User: The target is a thermonuclease family protein from Actinomycetes.

Target sequence: MVEVISGDTVVLDVDGVDTTIKIIGIKAPDHESSDDRERCLGKKSAEHLRSALGNNGVEIFFHEGQPRTDKDGNTRAALTAPFGLSDHVGAEQIRAGWATRIKSPPRTPDSIHPEMFMQMTAEDEARARGVGVWDPQQCR

Starting minibinder: MDSFAKYFEPGRAYRVPLESFDKPAEEAAEELRAFFKKAGFLMEVWVDENGDLWARFYGIAPQ

Modelled complex:
């Protein structure tokens, strides 16, 4: 079961336990922001993620050399959706303009992950196309 | 390793987050080159004039 909390946060049933997952490396606009535009963008970001996931199962993936929790204690993981054109949900949120990339934590020398390449390039593409958060007319 | 191949578009340049390597750009580039060589990927890795790290995938190296 998947519940979408925001454009970067879901609740998944992991071995019978509802587990809150913040998608690693991305940040969605705050759908509860006091700023009207950010709140509107945040709601659209959540709707985009909800639509992209649908009722399909998703898989959680923890990359070696990356912390499993952030400085606030949140579980950070990659999500893959095997039925899409791209398996990496976080990069697709960014590419569509509904999340931005956050600075990656340092990794071990022997660990390199596909998300490292996909998220930065996805953001470059979204910015160049002027979509989602990069569209000054969106939520205006 | 096979999961890497399906995500790379041949001939496409990807900007790589240098902050993940915790070292200077040219050292990070050498680490990345070694990783792809060991993995059997035909990759071009370079640091551009702005100090950004890049990789371009061309395919899987023949045996």
């Amino acid at each position: 079961m998947v519940e979408v909390i925001s454009g970067d946060t879901v609740v998944l049933d992991v071995d019978g336990v509802d587990t809150t997952i913040k998608i690693i490396g991305i940040k969605a606009p705050d759908h509860e922001s006091s700023d009207d535009r950010e709140r509107c963008l945040g709601k659209k970001s959540a709707e985009h993620l909800r639509s992209a996931l649908g009722n399909n199962g998703v898989e959680i993936f923890f990359h070696e050399g990356q912390p499993r929790t952030d400085k606030d204690g949140n579980t950070r993981a990659a999500l893959t959706a095997p039925f899409g054109l791209s398996d990496h949900v976080g990069a697709e949120q960014i590419r569509a303009g509904w999340a931005t990339r956050i600075k990656s934590p340092p990794r071990t020398p022997d660990s390199i992950h596909p998300e490292m390449f996909m998220q930065m390039t996805a953001e470059d593409e979204a910015r160049a196309r002027g979509v989602g958060v990069w569209d000054p007319q969106q939520c205006r | 390793m096979d999961s890497f191949a399906k995500y790379f578009e041949p001939g496409r340049a990807y900007r790589v987050p240098l902050e993940s390597f915790d070292k200077p750009a040219e050292e990070a580039a050498e680490e990345l080159r070694a990783f792809f060589k060991k993995a059997g990927f035909l990759m071009e890795v370079w640091v551009d004039e702005n100090g950004d790290l890049w990789a371009r995938f061309y395919g899987i190296a023949p045996q």

Model: All structures and binding effects discussed here are computed predictions rather than measurements.

User: What does E31L do, in the binder's second helix?

Model: It is predicted to be beneficial, and this variant becomes the current lead. Glu31 forms a salt bridge with the target's Arg107 and touches Pro109. Leucine gives up the bridge but lies against the target's Pro106, Thr108, Pro109 and Ile112, which suggests that this largely nonpolar patch prefers a hydrophobic partner. The binder also shifts, bringing its Phe4 and Phe8 onto the target's Met118.

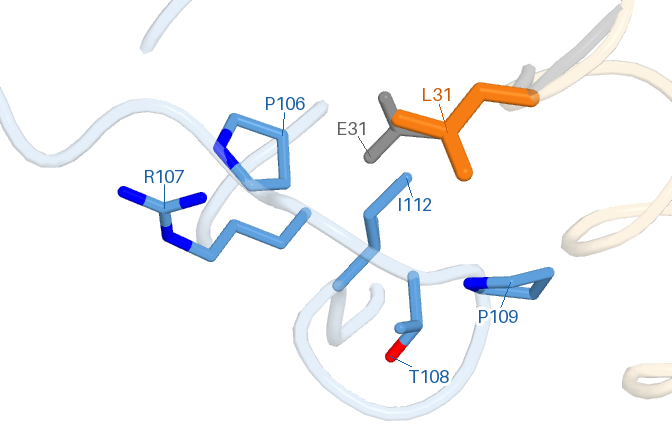
E31L near target residues Pro106 to Pro109 and Ile112, with the old side chain gray, the new one orange and the target's residues blue. These views use one predicted model apiece and draw its polar contacts as dashes; the discussion ignores those that don't recur across predictions.

User: What about F8L, R15W and K38S together?

Model: Predicted binding is far worse, with no reliable placement of the binder. In the lead, Phe8 rests on the target's Phe117, Met118 and Thr121, while Arg15 and Lys38 pair with the target's Asp124 and Asp110. Shrinking the ring and removing both charges could each contribute.

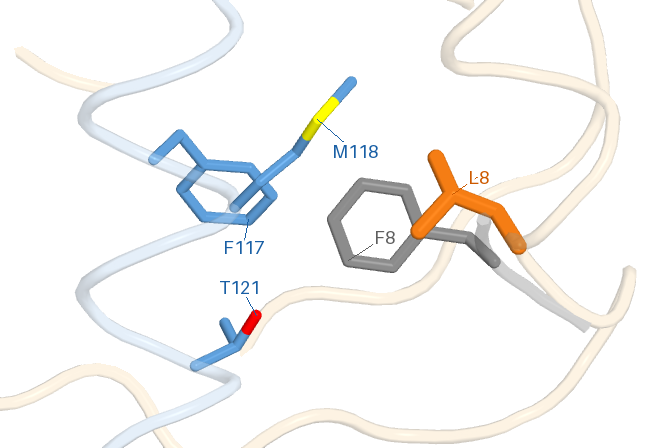
F8L overlaid on the earlier pose, beside target Phe117, Met118 and Thr121.

User: And Y14N, in the first strand?

Model: That substitution is predicted to be deleterious. Tyr14 leans on the target's Thr121, which the shorter asparagine only grazes, and the binder's Arg15 loses its packing against the target's Asp124. The ring probably supplies surface that a small amide cannot.

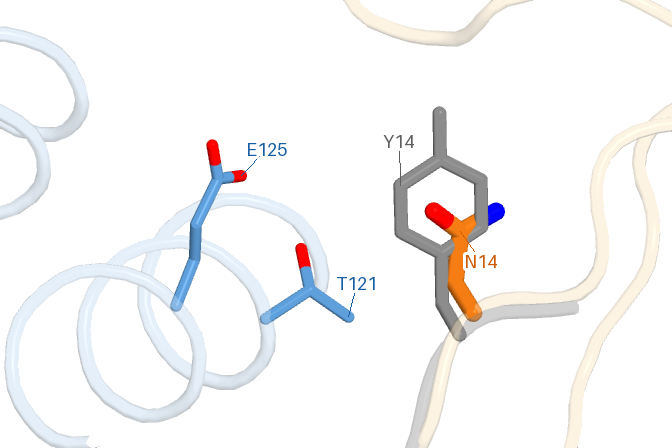
Y14N with target Thr121 and Glu125.

User: How do M1D and Y7F fare?

Model: The pair is predicted to bind better and is carried forward. In the first helix, Phe7 keeps tyrosine's contacts with the target's Ala91, Arg95 and Met118. The hydrogen bond to the Met118 backbone goes, and Phe7 bonds to Arg95 through its own backbone, so the hydroxyl seems dispensable. Position 1 has no lasting target contact either way, though the binder's Lys6 gains a salt bridge to the target's Asp87. Neither substitution can be credited alone.

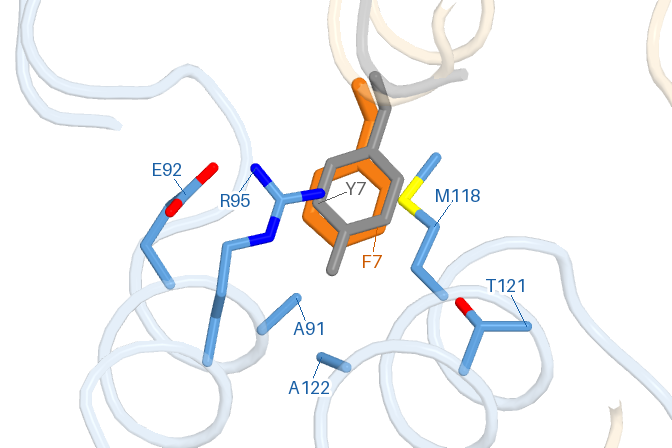
Y7F among target residues including Ala91, Arg95 and Met118.

User: What happens with Y14H, K23F and L31E?

Model: This variant is predicted to bind far worse, and its position on the target is uncertain. It alters Tyr14, which covers the target's Thr121, and puts a charge back where Leu31 meets the proline-rich patch. Both changes plausibly hurt. The lead's Lys23 only brushes the target's Pro106 and Arg107, so little contact is at stake there.

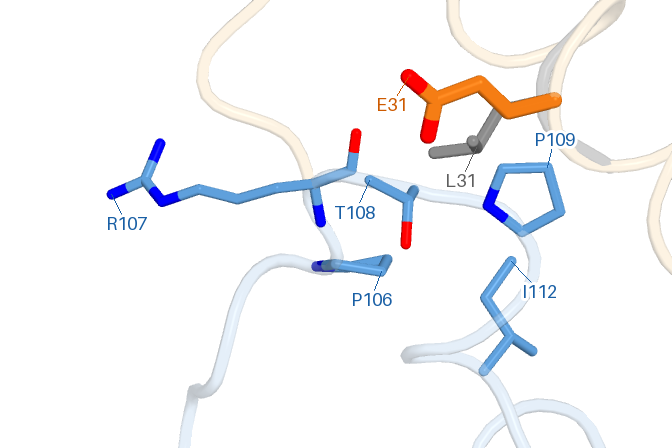
L31E overlaid on the earlier pose, near target Pro106 to Pro109 and Ile112.

User: Suppose the substitutions are F7W, F8L and L31A?

Model: They are predicted to be strongly deleterious, leaving no dependable model of the complex. Tryptophan may crowd the site Phe7 occupies beside the target's Ala91, Arg95 and Met118. Leu8 and Ala31 would offer less surface to the target's Phe117 and Pro109 regions, respectively. Their separate effects are unknown.

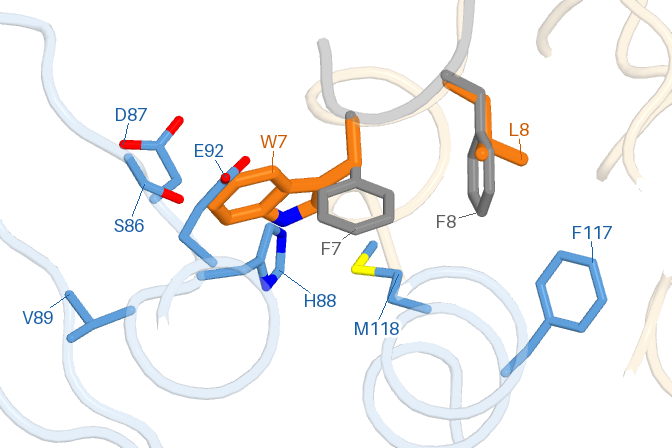
F7W and F8L overlaid on the earlier pose, with target residues including His88, Phe117 and Met118.

User: How about R15S, F35M and M43L?

Model: Binding is predicted to be much worse, and no convincing arrangement emerges. Serine cannot reproduce Arg15's salt bridge to the target's Asp124. In the second helix, Phe35 spans the target's Pro109, Ile112, His113 and Pro114, a surface that may suit a flat ring better than flexible methionine. Met43 touches the target's Phe117, so that contact could suffer too.

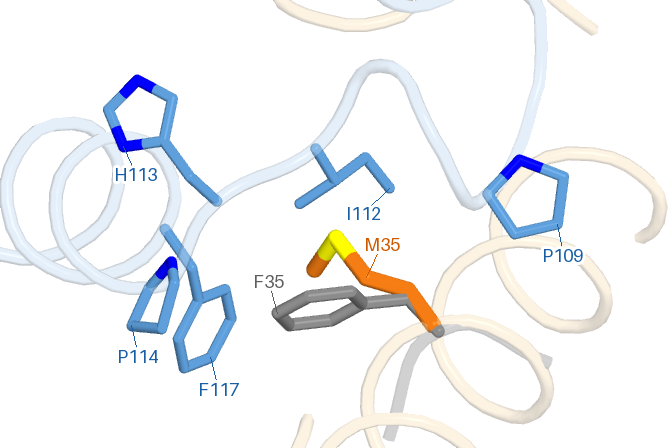
F35M overlaid on the earlier pose, near target Pro109, Ile112, His113, Pro114 and Phe117.

User: What of the loop substitutions E19D, K23M and P24S?

Model: Together they are predicted to be beneficial, giving a new lead. Asp19 retains glutamate's salt bridge to the target's Arg127 and its backbone hydrogen bond to Lys103. Met23 just skims the target's Pro106, and position 24 stays clear of the target. These contacts hardly explain the gain. An indirect effect is possible, since the binder's Leu31 now reaches the target's Arg107, and its Leu32 meets Phe117.

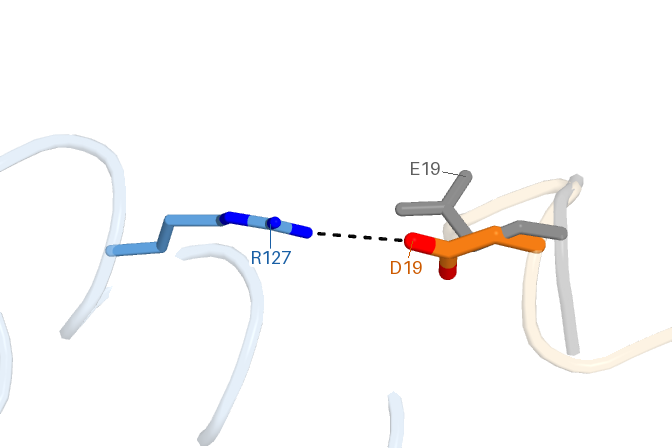
E19D with target Arg127.

User: What follows from D19Y, S20V and L31Y?

Model: A large loss in predicted binding, with no trustworthy pose. Tyr19 lacks the charge that pairs with the target's Arg127, and Val20 lacks the hydroxyl with which Ser20 can hydrogen-bond to the target's Arg101. Tyrosine may also be too bulky for Leu31's site. Any of these could be responsible.

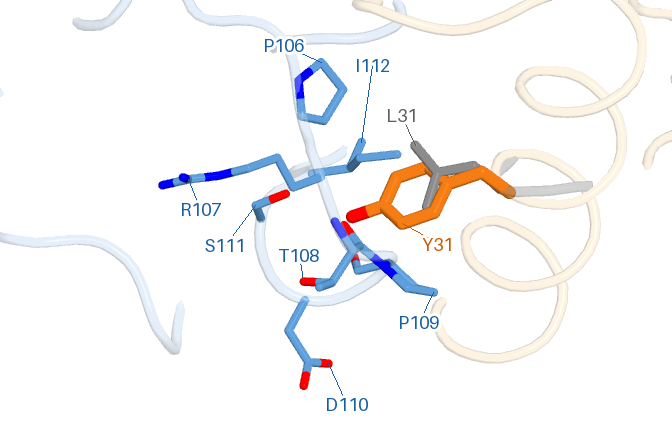
L31Y overlaid on the earlier pose, along target Pro106 to Ile112.

User: And F7E with R15N?

Model: The combination is predicted to bind far worse. Glu7 makes a salt bridge with the target's Arg95 and still touches Met118, but loses the ring's packing against Ala91 and Arg95. Asn15 only grazes the target's Thr121 and Asp124, without arginine's charge pairing. The new bridge, even with another from the binder's Asp22 to the target's Arg107, apparently cannot compensate.

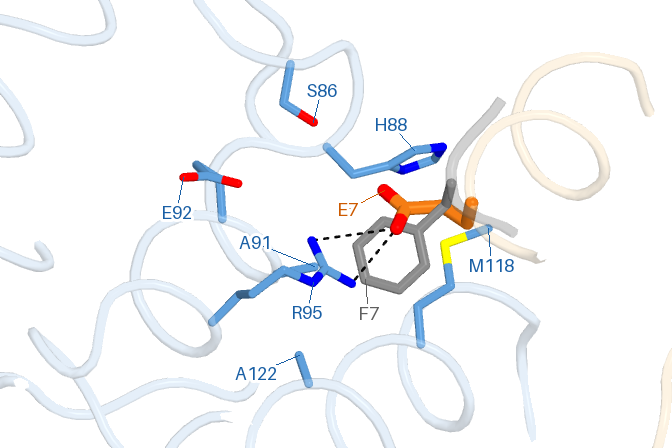
F7E among target residues including Ala91, Arg95 and Met118.

User: What does D1I do by itself?

Model: It is predicted to be strongly deleterious. Neither residue holds a steady contact with the target, and the binder's Asp22 even gains a salt bridge to the target's Arg107, so the contacts do not explain the result.

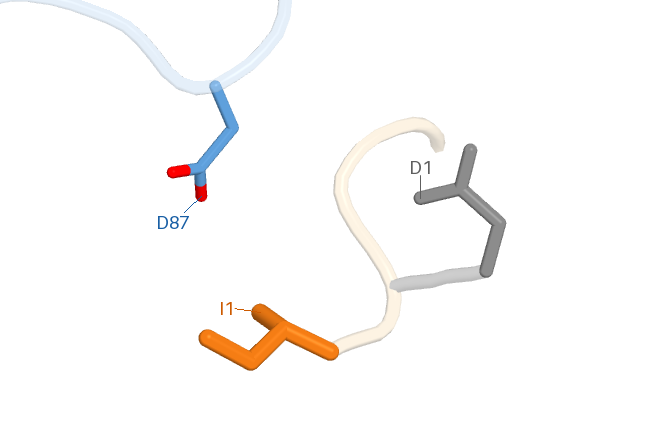
D1I near target Asp87, with the old binder overlaid on the new pose.

User: How do A39K, F41Y and A61E compare with the current lead?

Model: They are predicted to be neutral and are not kept. Lys39 reaches the target's Pro114, which alanine does not, and Tyr41 touches that proline just as phenylalanine does. Position 61 remains away from the interface. The added contact brings no evident net benefit in this combination.

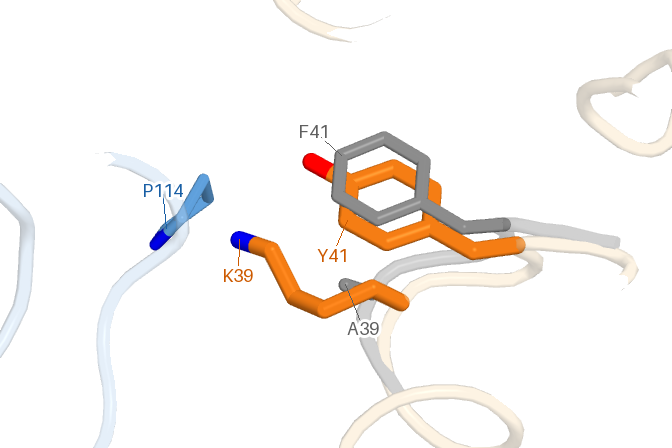
F41Y and A39K beside target Pro114.

User: What about F4L, F8Y and F36Y?

Model: This set is predicted to bind much worse. Phe4 covers the target's Pro114, Phe117 and Met118, whereas leucine reaches only Met118. Tyr8 keeps its packing and adds hydrogen bonds to the target's Thr121 and the Phe117 backbone, while Tyr36 stays against Phe117. The binder's Leu32 loses Phe117, and its Asp19 loses the bond to the target's Lys103. Reduced hydrophobic coverage may outweigh the new hydrogen bonds.

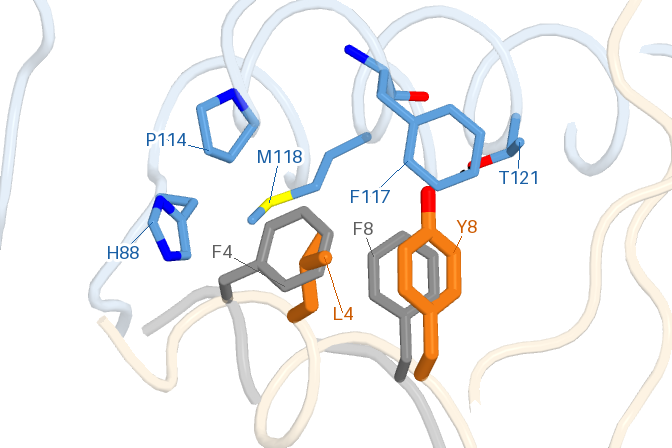
F8Y and F4L with target His88, Pro114, Phe117, Met118 and Thr121.

User: And P17K, in the loop after the first strand?

Model: The predicted effect is strongly deleterious, and the binder can no longer be placed with confidence. Pro17 sits against the target's Met120 and Asp124. Lysine probably sacrifices that compact fit and the loop's rigidity, and it brings a positive charge toward the target's Arg101 and Arg127.

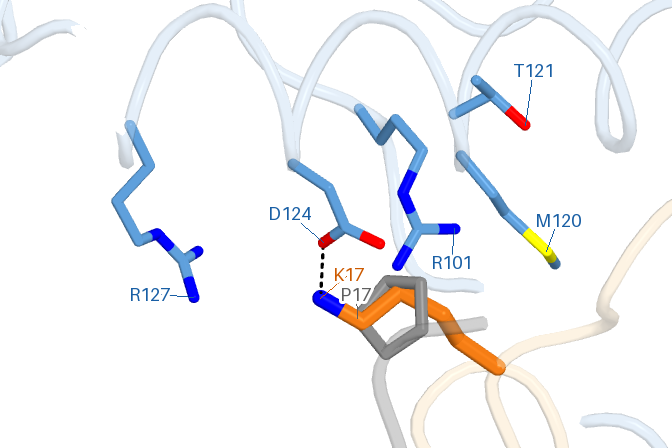
P17K near target Arg101, Met120, Thr121, Asp124 and Arg127.

User: What comes of A39K, M43F and W46Y?

Model: This variant is predicted to bind better and takes over as the current lead. In the second strand, Phe43 replaces methionine against the target's Phe117, although the binder's Ala55 loses its contact there. Lys39 again reaches the target's Pro114, and position 46 has no stable target contact. Since A39K also appears in a neutral variant, the ring-to-ring contact is an appealing explanation, but it is not isolated.

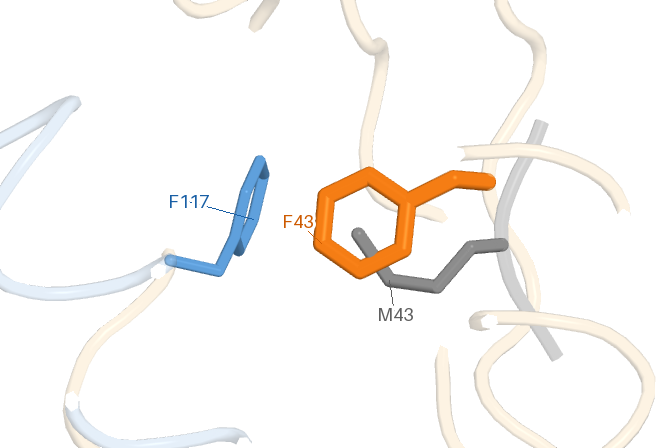
M43F with target Phe117.

User: How do D22S, L31A and F35L fare?

Model: They are predicted to be highly deleterious. Ser22 loses aspartate's salt bridge to the target's Arg107 and its contact with Pro105. Ala31 retains only the target's Pro109, and Leu35 touches Asp110 instead of Pro109 and Ile112 to Pro114. The binder shifts, and its Phe4 leaves the target's Phe117. The smaller side chains seem unable to anchor this side of the interface.

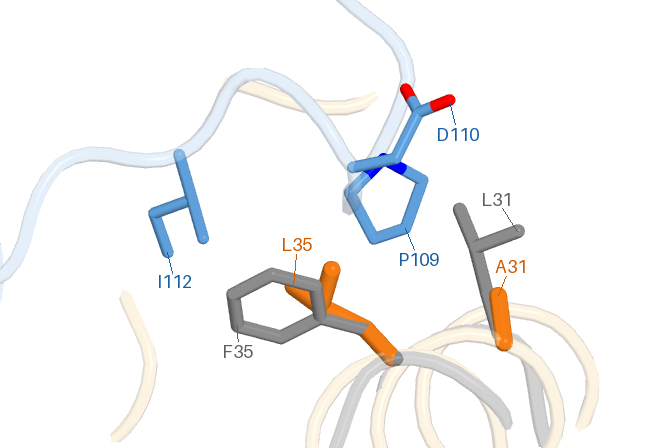
L31A and F35L near target Pro109, Asp110 and Ile112, with the old binder overlaid on the new pose.

User: What about F41Y with Y58L?

Model: The prediction is neutral, so the lead stays. Either ring at position 41 rests on the target's Pro114, and position 58, in the third strand, does not engage the target before or after. That fits the lack of change.

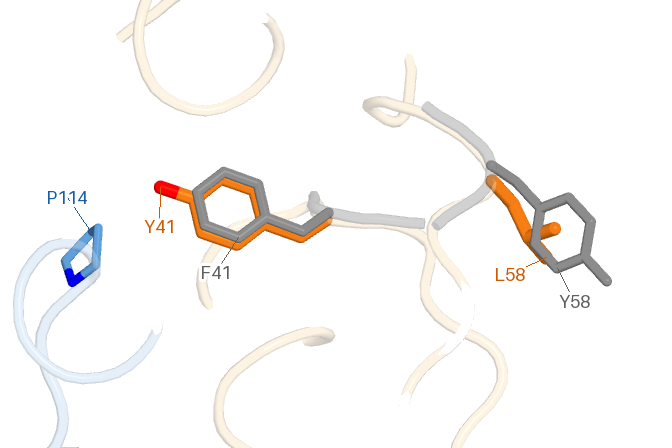
F41Y and Y58L, with target Pro114.

User: And S3A, V16A and F43M?

Model: Predicted binding is far worse, with no well-defined complex. Alanine cannot make Ser3's side-chain hydrogen bond to the target's His88, and the other substitutions trim Val16 and remove the Phe43 ring, both of which touch the target's Phe117. Earlier leads carry Met43, so that reversal alone seems an unlikely cause.

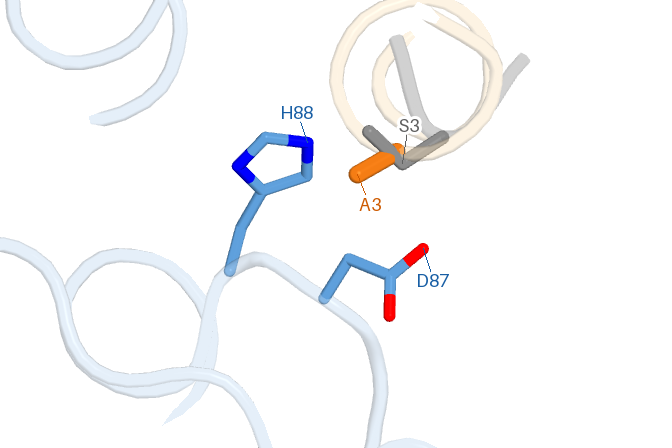
S3A overlaid on the earlier pose, near target Asp87 and His88.

User: Which design is best overall, and what does this target want?

Model: The best carries M1D, Y7F, E19D, K23M, P24S, E31L, A39K, M43F and W46Y. It is predicted to bind far better than the start, with a confidently modelled interface.

Final sequence: DDSFAKFFEPGRAYRVPLDSFDMSAEEAAELLRAFFKKKGFLFEVYVDENGDLWARFYGIAPQ

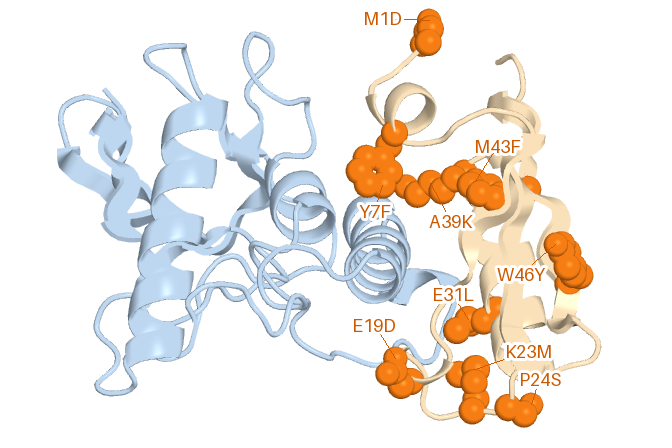
The final complex, with the target pale blue, the binder pale orange and side chains that differ from the start as orange spheres.

The predictions favor a hydrophobic core around the target's Pro114, Phe117 and Met118, supplied by the binder's phenylalanines at 4, 7, 8, 35, 36 and 43, with Val16 and Leu32. Position 41 accepts phenylalanine or tyrosine. Single substitutions give the clearest support: leucine at 31 against the target's proline-rich patch, tyrosine at 14 over Thr121, proline at 17 against Met120 and, for unclear reasons, aspartate over isoleucine at 1.

Around that core, the predictions favor complementary polar partners, though the evidence comes from combined substitutions. The binder's Arg15, Asp19, Asp22 and Lys38 pair with the target's Asp124, Arg127, Arg107 and Asp110, respectively, while its Ser3 and Ser20 hydrogen-bond to His88 and Arg101. The changes to avoid are shrinking the hydrophobic anchors, stripping away these charge pairs, and trading nonpolar coverage for an extra salt bridge or hydrogen bond.